Student: The target is the mannose-6-phosphate isomerase-like protein (cupin superfamily) from Rhizobium skierniewicense.

Target sequence: MIIVAEEDMRREEATPHGKIGMSTAFRMTADIPNRTMEFRKRILHSGSAIGTHPIDHDEVYYVVSGEGEVHSNDQTSFLGAGMMAYLYSGDTVGIRQIGETPLELIISYPLANLVFD

Starting nanobody sequence: QVKLQESGGGLVQPGESLTLSCAVSVRDISDFSLGWYRQAPGKQREMVASISYDGYTYYLDSVKGRFTVSRDNTKNTVKLQMNSLKPEDTAIYYCNAFYDSPYKFLDYWGQGTQVTVSS

Predicted complex (target, then binder):
Amino acid sequence: MIIVAEEDMRREEATPHGKIGMSTAFRMTADIPNRTMEFRKRILHSGSAIGTHPIDHDEVYYVVSGEGEVHSNDQTSFLGAGMMAYLYSGDTVGIRQIGETPLELIISYPLANLVFD
Amino acid sequence: QVKLQESGGGLVQPGESLTLSCAVSVRDISDFSLGWYRQAPGKQREMVASISYDGYTYYLDSVKGRFTVSRDNTKNTVKLQMNSLKPEDTAIYYCNAFYDSPYKFLDYWGQGTQVTVSS
Repeated sequence: MIIVAEEDMRREEATPHGKIGMSTAFRMTADIPNRTMEFRKRILHSGSAIGTHPIDHDEVYYVVSGEGEVHSNDQTSFLGAGMMAYLYSGDTVGIRQIGETPLELIISYPLANLVFD
Repeated sequence: QVKLQESGGGLVQPGESLTLSCAVSVRDISDFSLGWYRQAPGKQREMVASISYDGYTYYLDSVKGRFTVSRDNTKNTVKLQMNSLKPEDTAIYYCNAFYDSPYKFLDYWGQGTQVTVSS
């Protein structure tokens, strides 16, 4: 069992995929040996976004606090506290912070599986 | 062993210029995002400027128009041109190189170079 605290993982950086504003990243699983999944927290500051990009794995966005506008291909939806978006491999996705407060996201996805056989 | 070596820091008067340079000991920096951070005594480290692997630049609001970040992928270097320096720019300046993909995160830091703007 490995326990990680988010205060130990804090990094101020421009948002991924297009550098649309600033974010605070917490790559919670980055130092875990032999991990098979990622679990990340990202705070999107006001006016920032994770820019449009293709994904090659299934991925979830869960909102801890704040509000966002998530898109998948040509579909756009509101995403607020306590809501989750499930995003499919092969889709083109992103999320933009909206409203008055930063958007706190949990982002999780599987890593590439070992080949069985 | 990846090493980042900053140079070009020093003591200057307000309104003067400095150029910081950072040599990155990787085989190829073209997939890395590069940046400059600074930390003044008693303050948290803050991002000053960055240039992504695909050429997008970002600047801290207080340095926009005065500072310019650039990269040379053939020399594995990143530079920070600092013009119109102010006493508020006094800090240790750190070079950073990072690579982030779904499967891999690399985050390398230099030792820092002191920039002091006399008051």

Tutor: All the structures and outcomes here are computed predictions, not measurements.

Student: With each chain numbered sequentially, the binder's D100, in CDR3, forms salt bridges with target R27 and R40. Suppose someone swaps in D100Y. Would that be a predicted upgrade for binding?

Tutor: No, a predicted downgrade. The variant has no reliable placement on the target, so its contacts are unknown. Tyrosine removes the negative charge that pairs with both arginines, which is the likely cost.

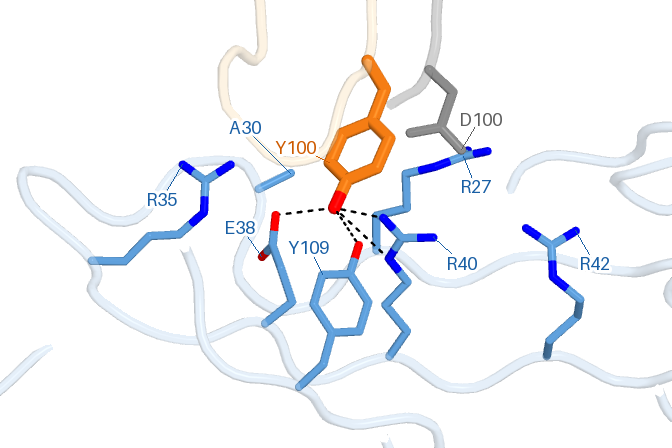
D100Y is shown with the old side chain in gray, the new one in orange, and target residues including R27 and R40 in blue. The close-ups each come from a single predicted structure, whose polar contacts are dashed; the text goes by what most predictions agree on, which may be fewer bonds.

Student: The binder's S33, in CDR1, has no consistent contact with the target. What is the expected affinity change for the S33D variant?

Tutor: An increase is expected. D33 forms a salt bridge with target K19, so an idle position now offers a complementary charge, which probably explains the gain. S33D is carried forward in the best design so far.

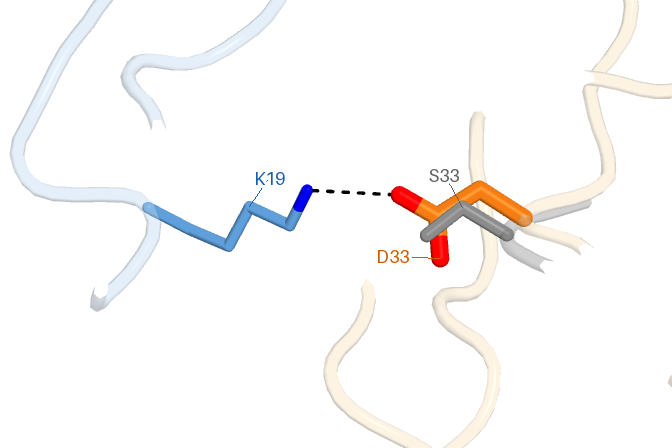
S33D is shown with target K19.

Student: In CDR3, the binder's F105 rests against target R27 and A30. Claim: the F105G variant is a better binder than the best design so far. Do the predictions agree or disagree?

Tutor: They disagree; it is predicted to bind far worse. No dependable complex emerges. Glycine removes the ring and makes the loop more flexible, and either could hurt.

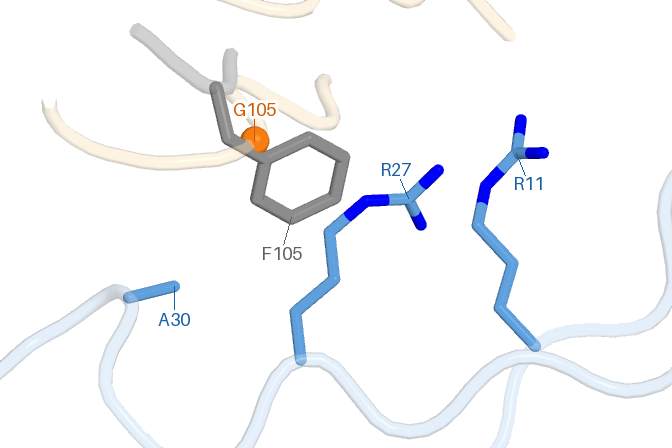
F105G is laid onto the earlier design's pose, with target R11, R27 and A30.

Student: F105S puts serine in place of that same ring beside target R27 and A30. Can this variant be expected to out-bind the best design so far?

Tutor: No, it is predicted to fall far short, and how it would sit is uncertain. Serine lacks glycine's unusual flexibility, which points to the missing ring as the shared problem.

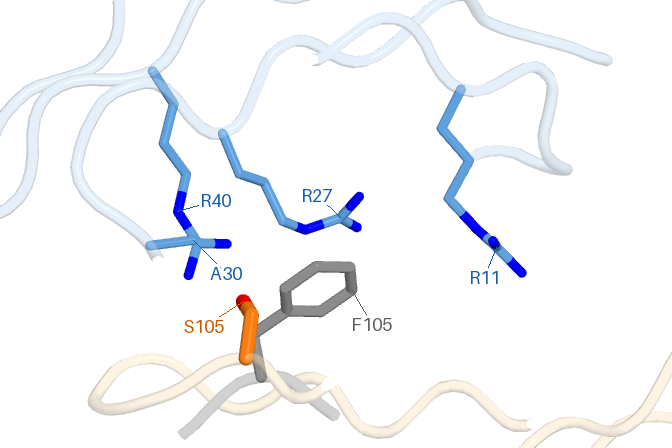
F105S is shown with target R11, R27, A30 and R40.

Student: F105E trades the ring lying on target R27 and A30 for an acid. Assuming this variant were built, would it beat the best design so far at binding the target?

Tutor: Probably not; its modelled binding is much weaker, with no trustworthy pose. Glutamate could in principle pair with arginine, but that apparently cannot replace a flat, nonpolar surface here.

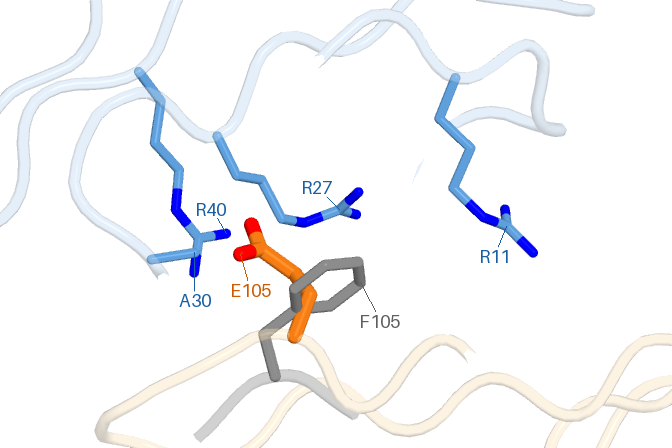
F105E is overlaid on the earlier design's pose, with target R11, R27, A30 and R40.

Student: The binder's F98, also in CDR3, lies against target R11. Suppose someone swaps in F98R. Would binding get a predicted upgrade?

Tutor: No, a large predicted downgrade, and the new contacts cannot be assigned. An aromatic ring can lie favorably along an arginine. A second arginine probably gives up that fit and adds repulsion.

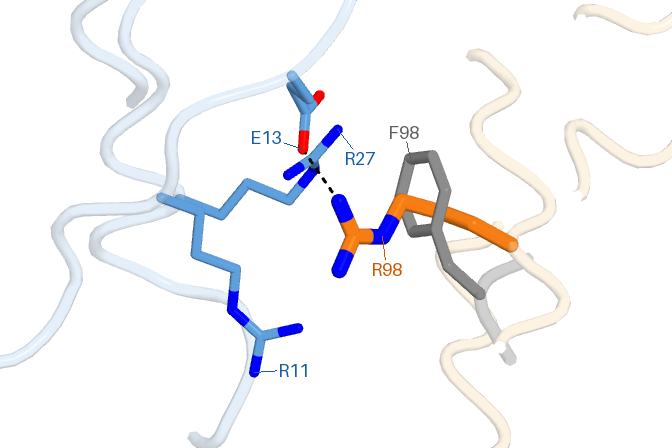
F98R is shown with target R11, E13 and R27.

Student: In the best design so far, binder D100 presses against target R27 and forms salt bridges with R27 and R40, but sits near the like-charged target E13. What is the expected affinity change for the D100I variant?

Tutor: A large decrease is expected, without a convincing bound arrangement. Isoleucine would relieve any repulsion from E13, but the salt bridges seem to matter much more.

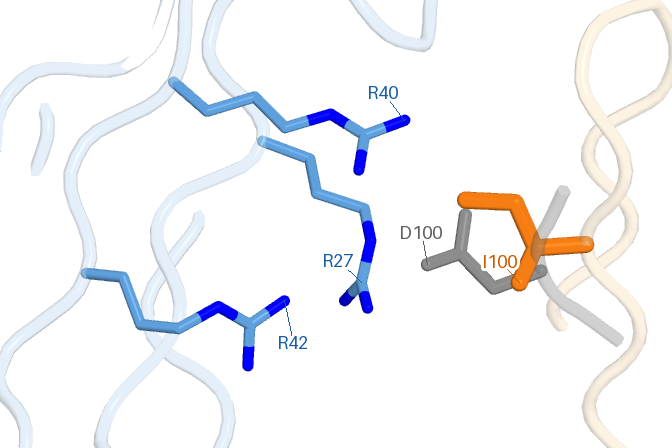
D100I is shown with target R27, R40 and R42.

Student: F105V puts valine where the binder's phenylalanine meets target R27 and A30. Claim: this variant is a better predicted binder than the best design so far. Agree or disagree?

Tutor: Disagree; it is predicted to bind far worse, and its position on the target is unclear. Being nonpolar is apparently not enough. Valine is short and branched, and probably cannot cover the surface that the ring reaches.

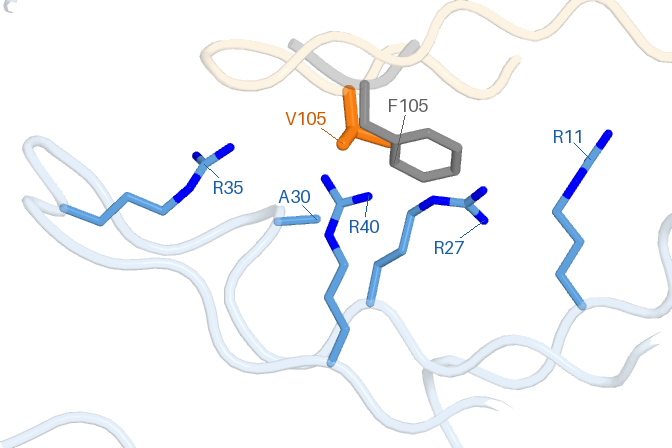
F105V is shown with target residues including R27 and A30.

Student: D100Y now comes on top of S33D, again replacing the aspartate paired with target R27 and R40. Can this variant be expected to out-bind the best design so far?

Tutor: No, its computed binding falls far short, and its placement is unresolved. The added acid at binder position 33 apparently cannot make up for losing the one at 100.

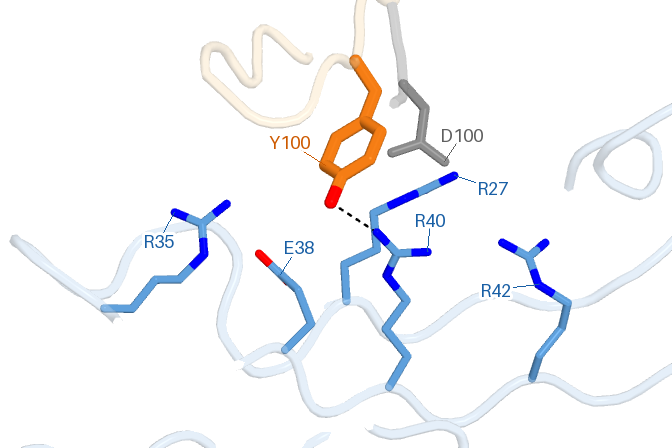
D100Y is shown with target R27, R35, E38, R40 and R42.

Student: In CDR2, the binder's Y56 leans on target K19. Assuming the Y56D variant were built, would it beat the best design so far at binding the target?

Tutor: Most likely, yes, and by a large predicted margin. Binder D56 sits against target G18. Elsewhere, binder S50 gains a hydrogen bond to target K19, and the binder's framework residue M47 gains contact with target E13 and A14. The smaller side chain may let the surfaces settle closer together. Its charge may also suit the area around K19, although it forms no salt bridge. Y56D joins S33D in the best design so far.

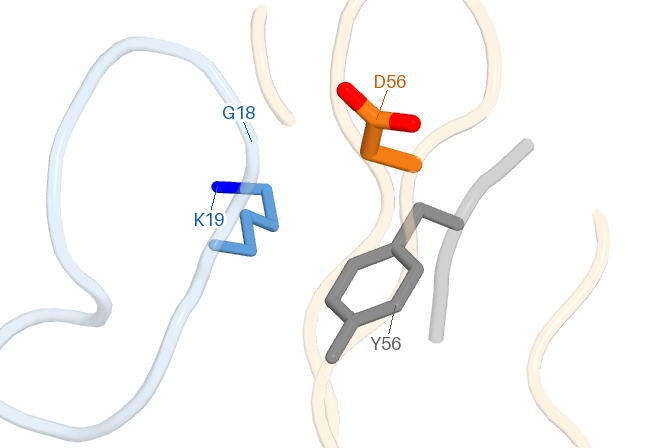
Y56D is shown with target G18 and K19.

Student: The binder's I51, in CDR2, only grazes target K19. Suppose someone swaps in I51D. Would that be a predicted upgrade for binding?

Tutor: No, a large predicted downgrade. D51 makes no lasting contact with the target, and losing so light a touch hardly explains the result. This position usually faces a nanobody's core, so a charge here may disturb the support for CDR2.

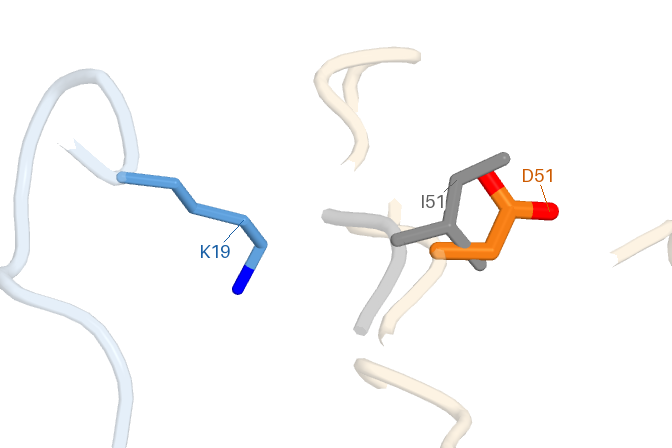
I51D is shown with target K19.

Student: I51F replaces the same isoleucine, at the fringe of target K19, with an aromatic ring. What is the expected affinity change for this variant?

Tutor: A large decrease is expected. F51 has no persistent target contact, binder S50 loses its hydrogen bond to target K19, and binder D56 comes away from target G18. Since both an acid and a bulkier nonpolar residue fare badly, isoleucine's particular fit probably helps hold its neighbors in place.

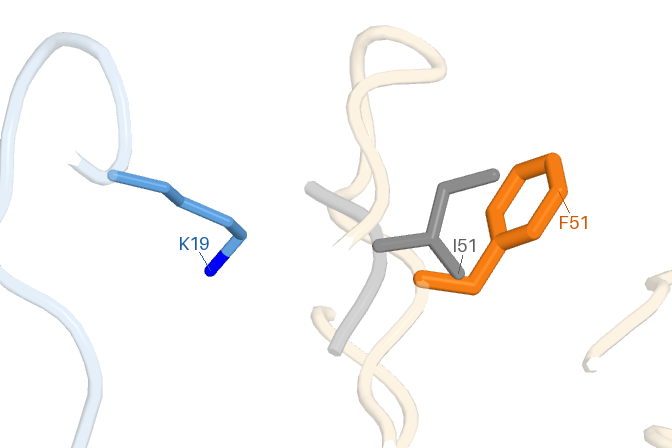
I51F is shown with target K19.

Student: In CDR3, the binder's Y103 touches target L111 and makes a backbone hydrogen bond to target R35. Claim: the Y103H variant is a better predicted binder than the best design so far. Agree or disagree?

Tutor: Disagree; its predicted binding is about equal. H103 keeps both contacts and also reaches target A112, while binder S101 loses its backbone hydrogen bond to target R40. The gain and loss may cancel out. The edit is not carried forward.

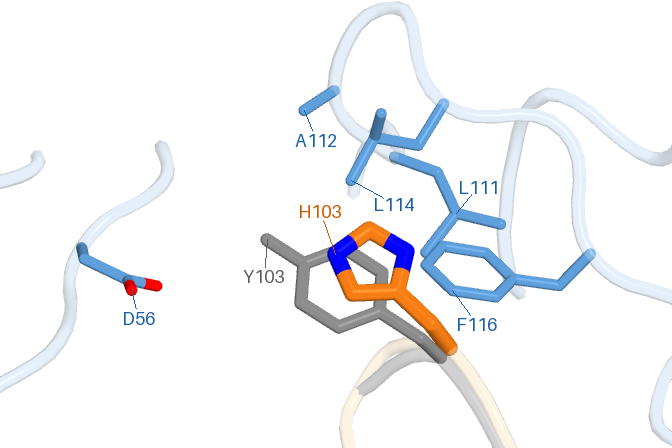
Y103H is shown with target residues including L111 and A112.

Student: Y103P puts proline in place of that tyrosine, which lies on target L111 and bonds through its backbone to target R35. Can this variant be expected to out-bind the best design so far?

Tutor: Yes, it is predicted to. P103 keeps the backbone bond to R35 but gives up L111. Binder P102 gains contact with target E38 and loses target H57, binder S101 loses its backbone bond to target R40, and binder D100 is no longer close to target E13. Proline restricts the backbone, so it may favor a loop shape that fits well and eases the repulsion between those acids, though the mixed contacts don't settle the cause. Y103P is carried forward with S33D and Y56D.

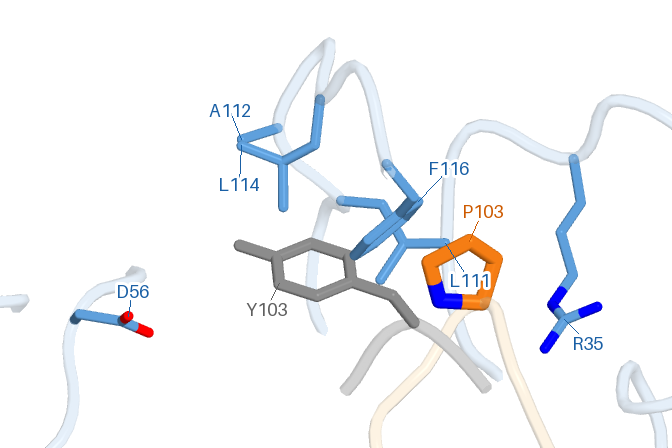
Y103P is shown with target residues including R35, L111 and A112.

Student: The binder's S50, in CDR2, now rests against target K19. Assuming the S50G variant were built, would it beat the best design so far at binding the target?

Tutor: Probably not; they are predicted to be even. G50 only brushes K19, which suggests that the serine side chain contributes little in this design. Serine stays.

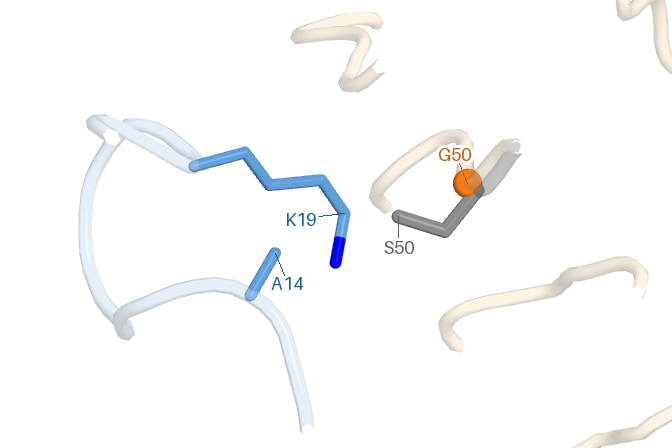
S50G is shown with target A14 and K19.

Student: Also in CDR2, the binder's Y58 spreads across target A14, K19, G21 and M22. Suppose someone swaps in Y58Q. Would that upgrade the predicted binding?

Tutor: No, it is a large predicted downgrade. Q58 still touches K19 and hydrogen bonds to its backbone, but leaves the rest of that patch. Binder M47 also loses target E13 and A14, and binder S50 loses K19. The new hydrogen bond apparently cannot replace a broad ring that covers the surface and may help seat its neighbors.

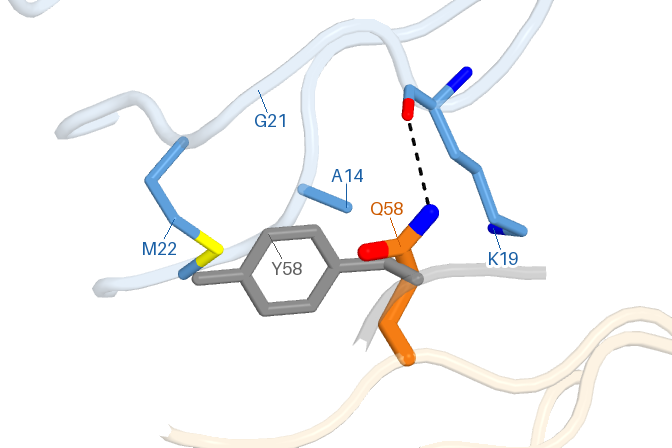
Y58Q is shown with target A14, K19, G21 and M22.

Student: The binder's F98 now lies against both R11 and R27 of the target. What is the expected affinity change for the F98N variant?

Tutor: A large decrease is expected, and the complex is too uncertain to read contacts from. Asparagine is neutral, so repulsion cannot explain both this result and that of F98R. The likelier common cause is the loss of the aromatic face.

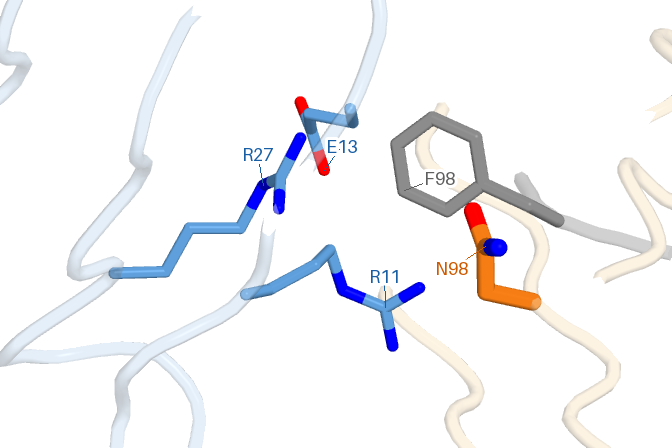
F98N is shown with target R11, E13 and R27.

Student: With S33D, Y56D and Y103P in place, binder D100 still lies against target R27 and forms salt bridges with R27 and R40. Claim: the D100Y variant is a better predicted binder than the best design so far. Agree or disagree?

Tutor: Disagree; its modelled binding is far worse, with no settled way of meeting the target. Even with the gains elsewhere, the interface seems to depend on this charge pairing.

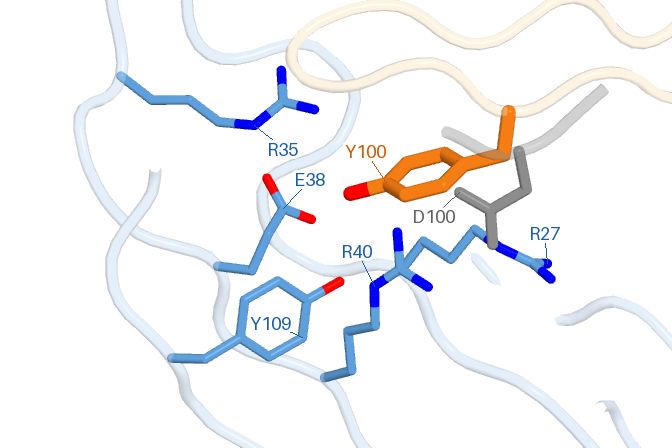
D100Y is laid onto the earlier design's pose, with target R27, R35, E38, R40 and Y109.

Student: Which design is the best overall?

Tutor: The one carrying S33D, Y56D and Y103P. It is predicted to bind far better than the starting nanobody, and its interface is modelled with confidence.

Final nanobody sequence: QVKLQESGGGLVQPGESLTLSCAVSVRDISDFDLGWYRQAPGKQREMVASISYDGDTYYLDSVKGRFTVSRDNTKNTVKLQMNSLKPEDTAIYYCNAFYDSPPKFLDYWGQGTQVTVSS

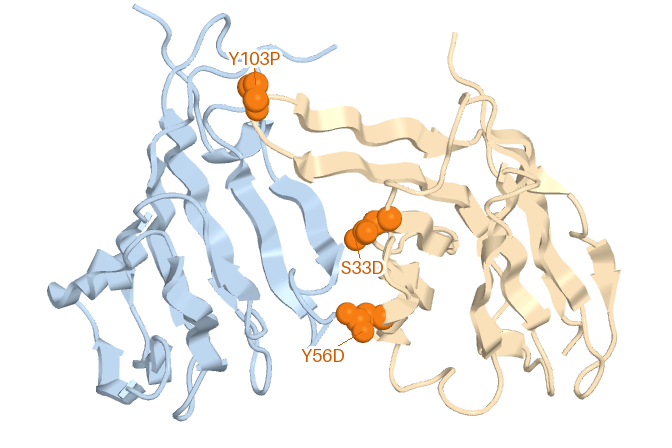
The whole final complex is shown with the target in pale blue, the binder in pale orange, and the side chains changed by S33D, Y56D and Y103P as orange spheres.

Student: What does this target want from a binder?

Tutor: The predictions favor meeting its arginines with both acids and aromatic rings. In CDR3, that means aspartate at 100 for target R27 and R40, phenylalanine at 98 against target R11 and R27, and phenylalanine at 105 against target R27 and A30. Proline is favored at binder position 103, where the bond to target R35 comes from the backbone.

Around target K19, they favor a binder with aspartate at 33 for the salt bridge, a small acid at 56 beside target G18, a broad tyrosine at 58, and isoleucine at 51 as likely support. Binder N96 and D107 also engage target R11, and the binder's framework residues Y37 and M47 meet the target strand from E12 to A14, but no variant tests their importance.

The predictions argue against removing the acid at binder position 100, giving up the rings at 58, 98 or 105, or putting an acid or a bulky ring at 51. An acid near a positive target residue is not favored automatically: it helps at 33 and 56, but at 51 and 105 it replaces a side chain whose shape appears to matter more.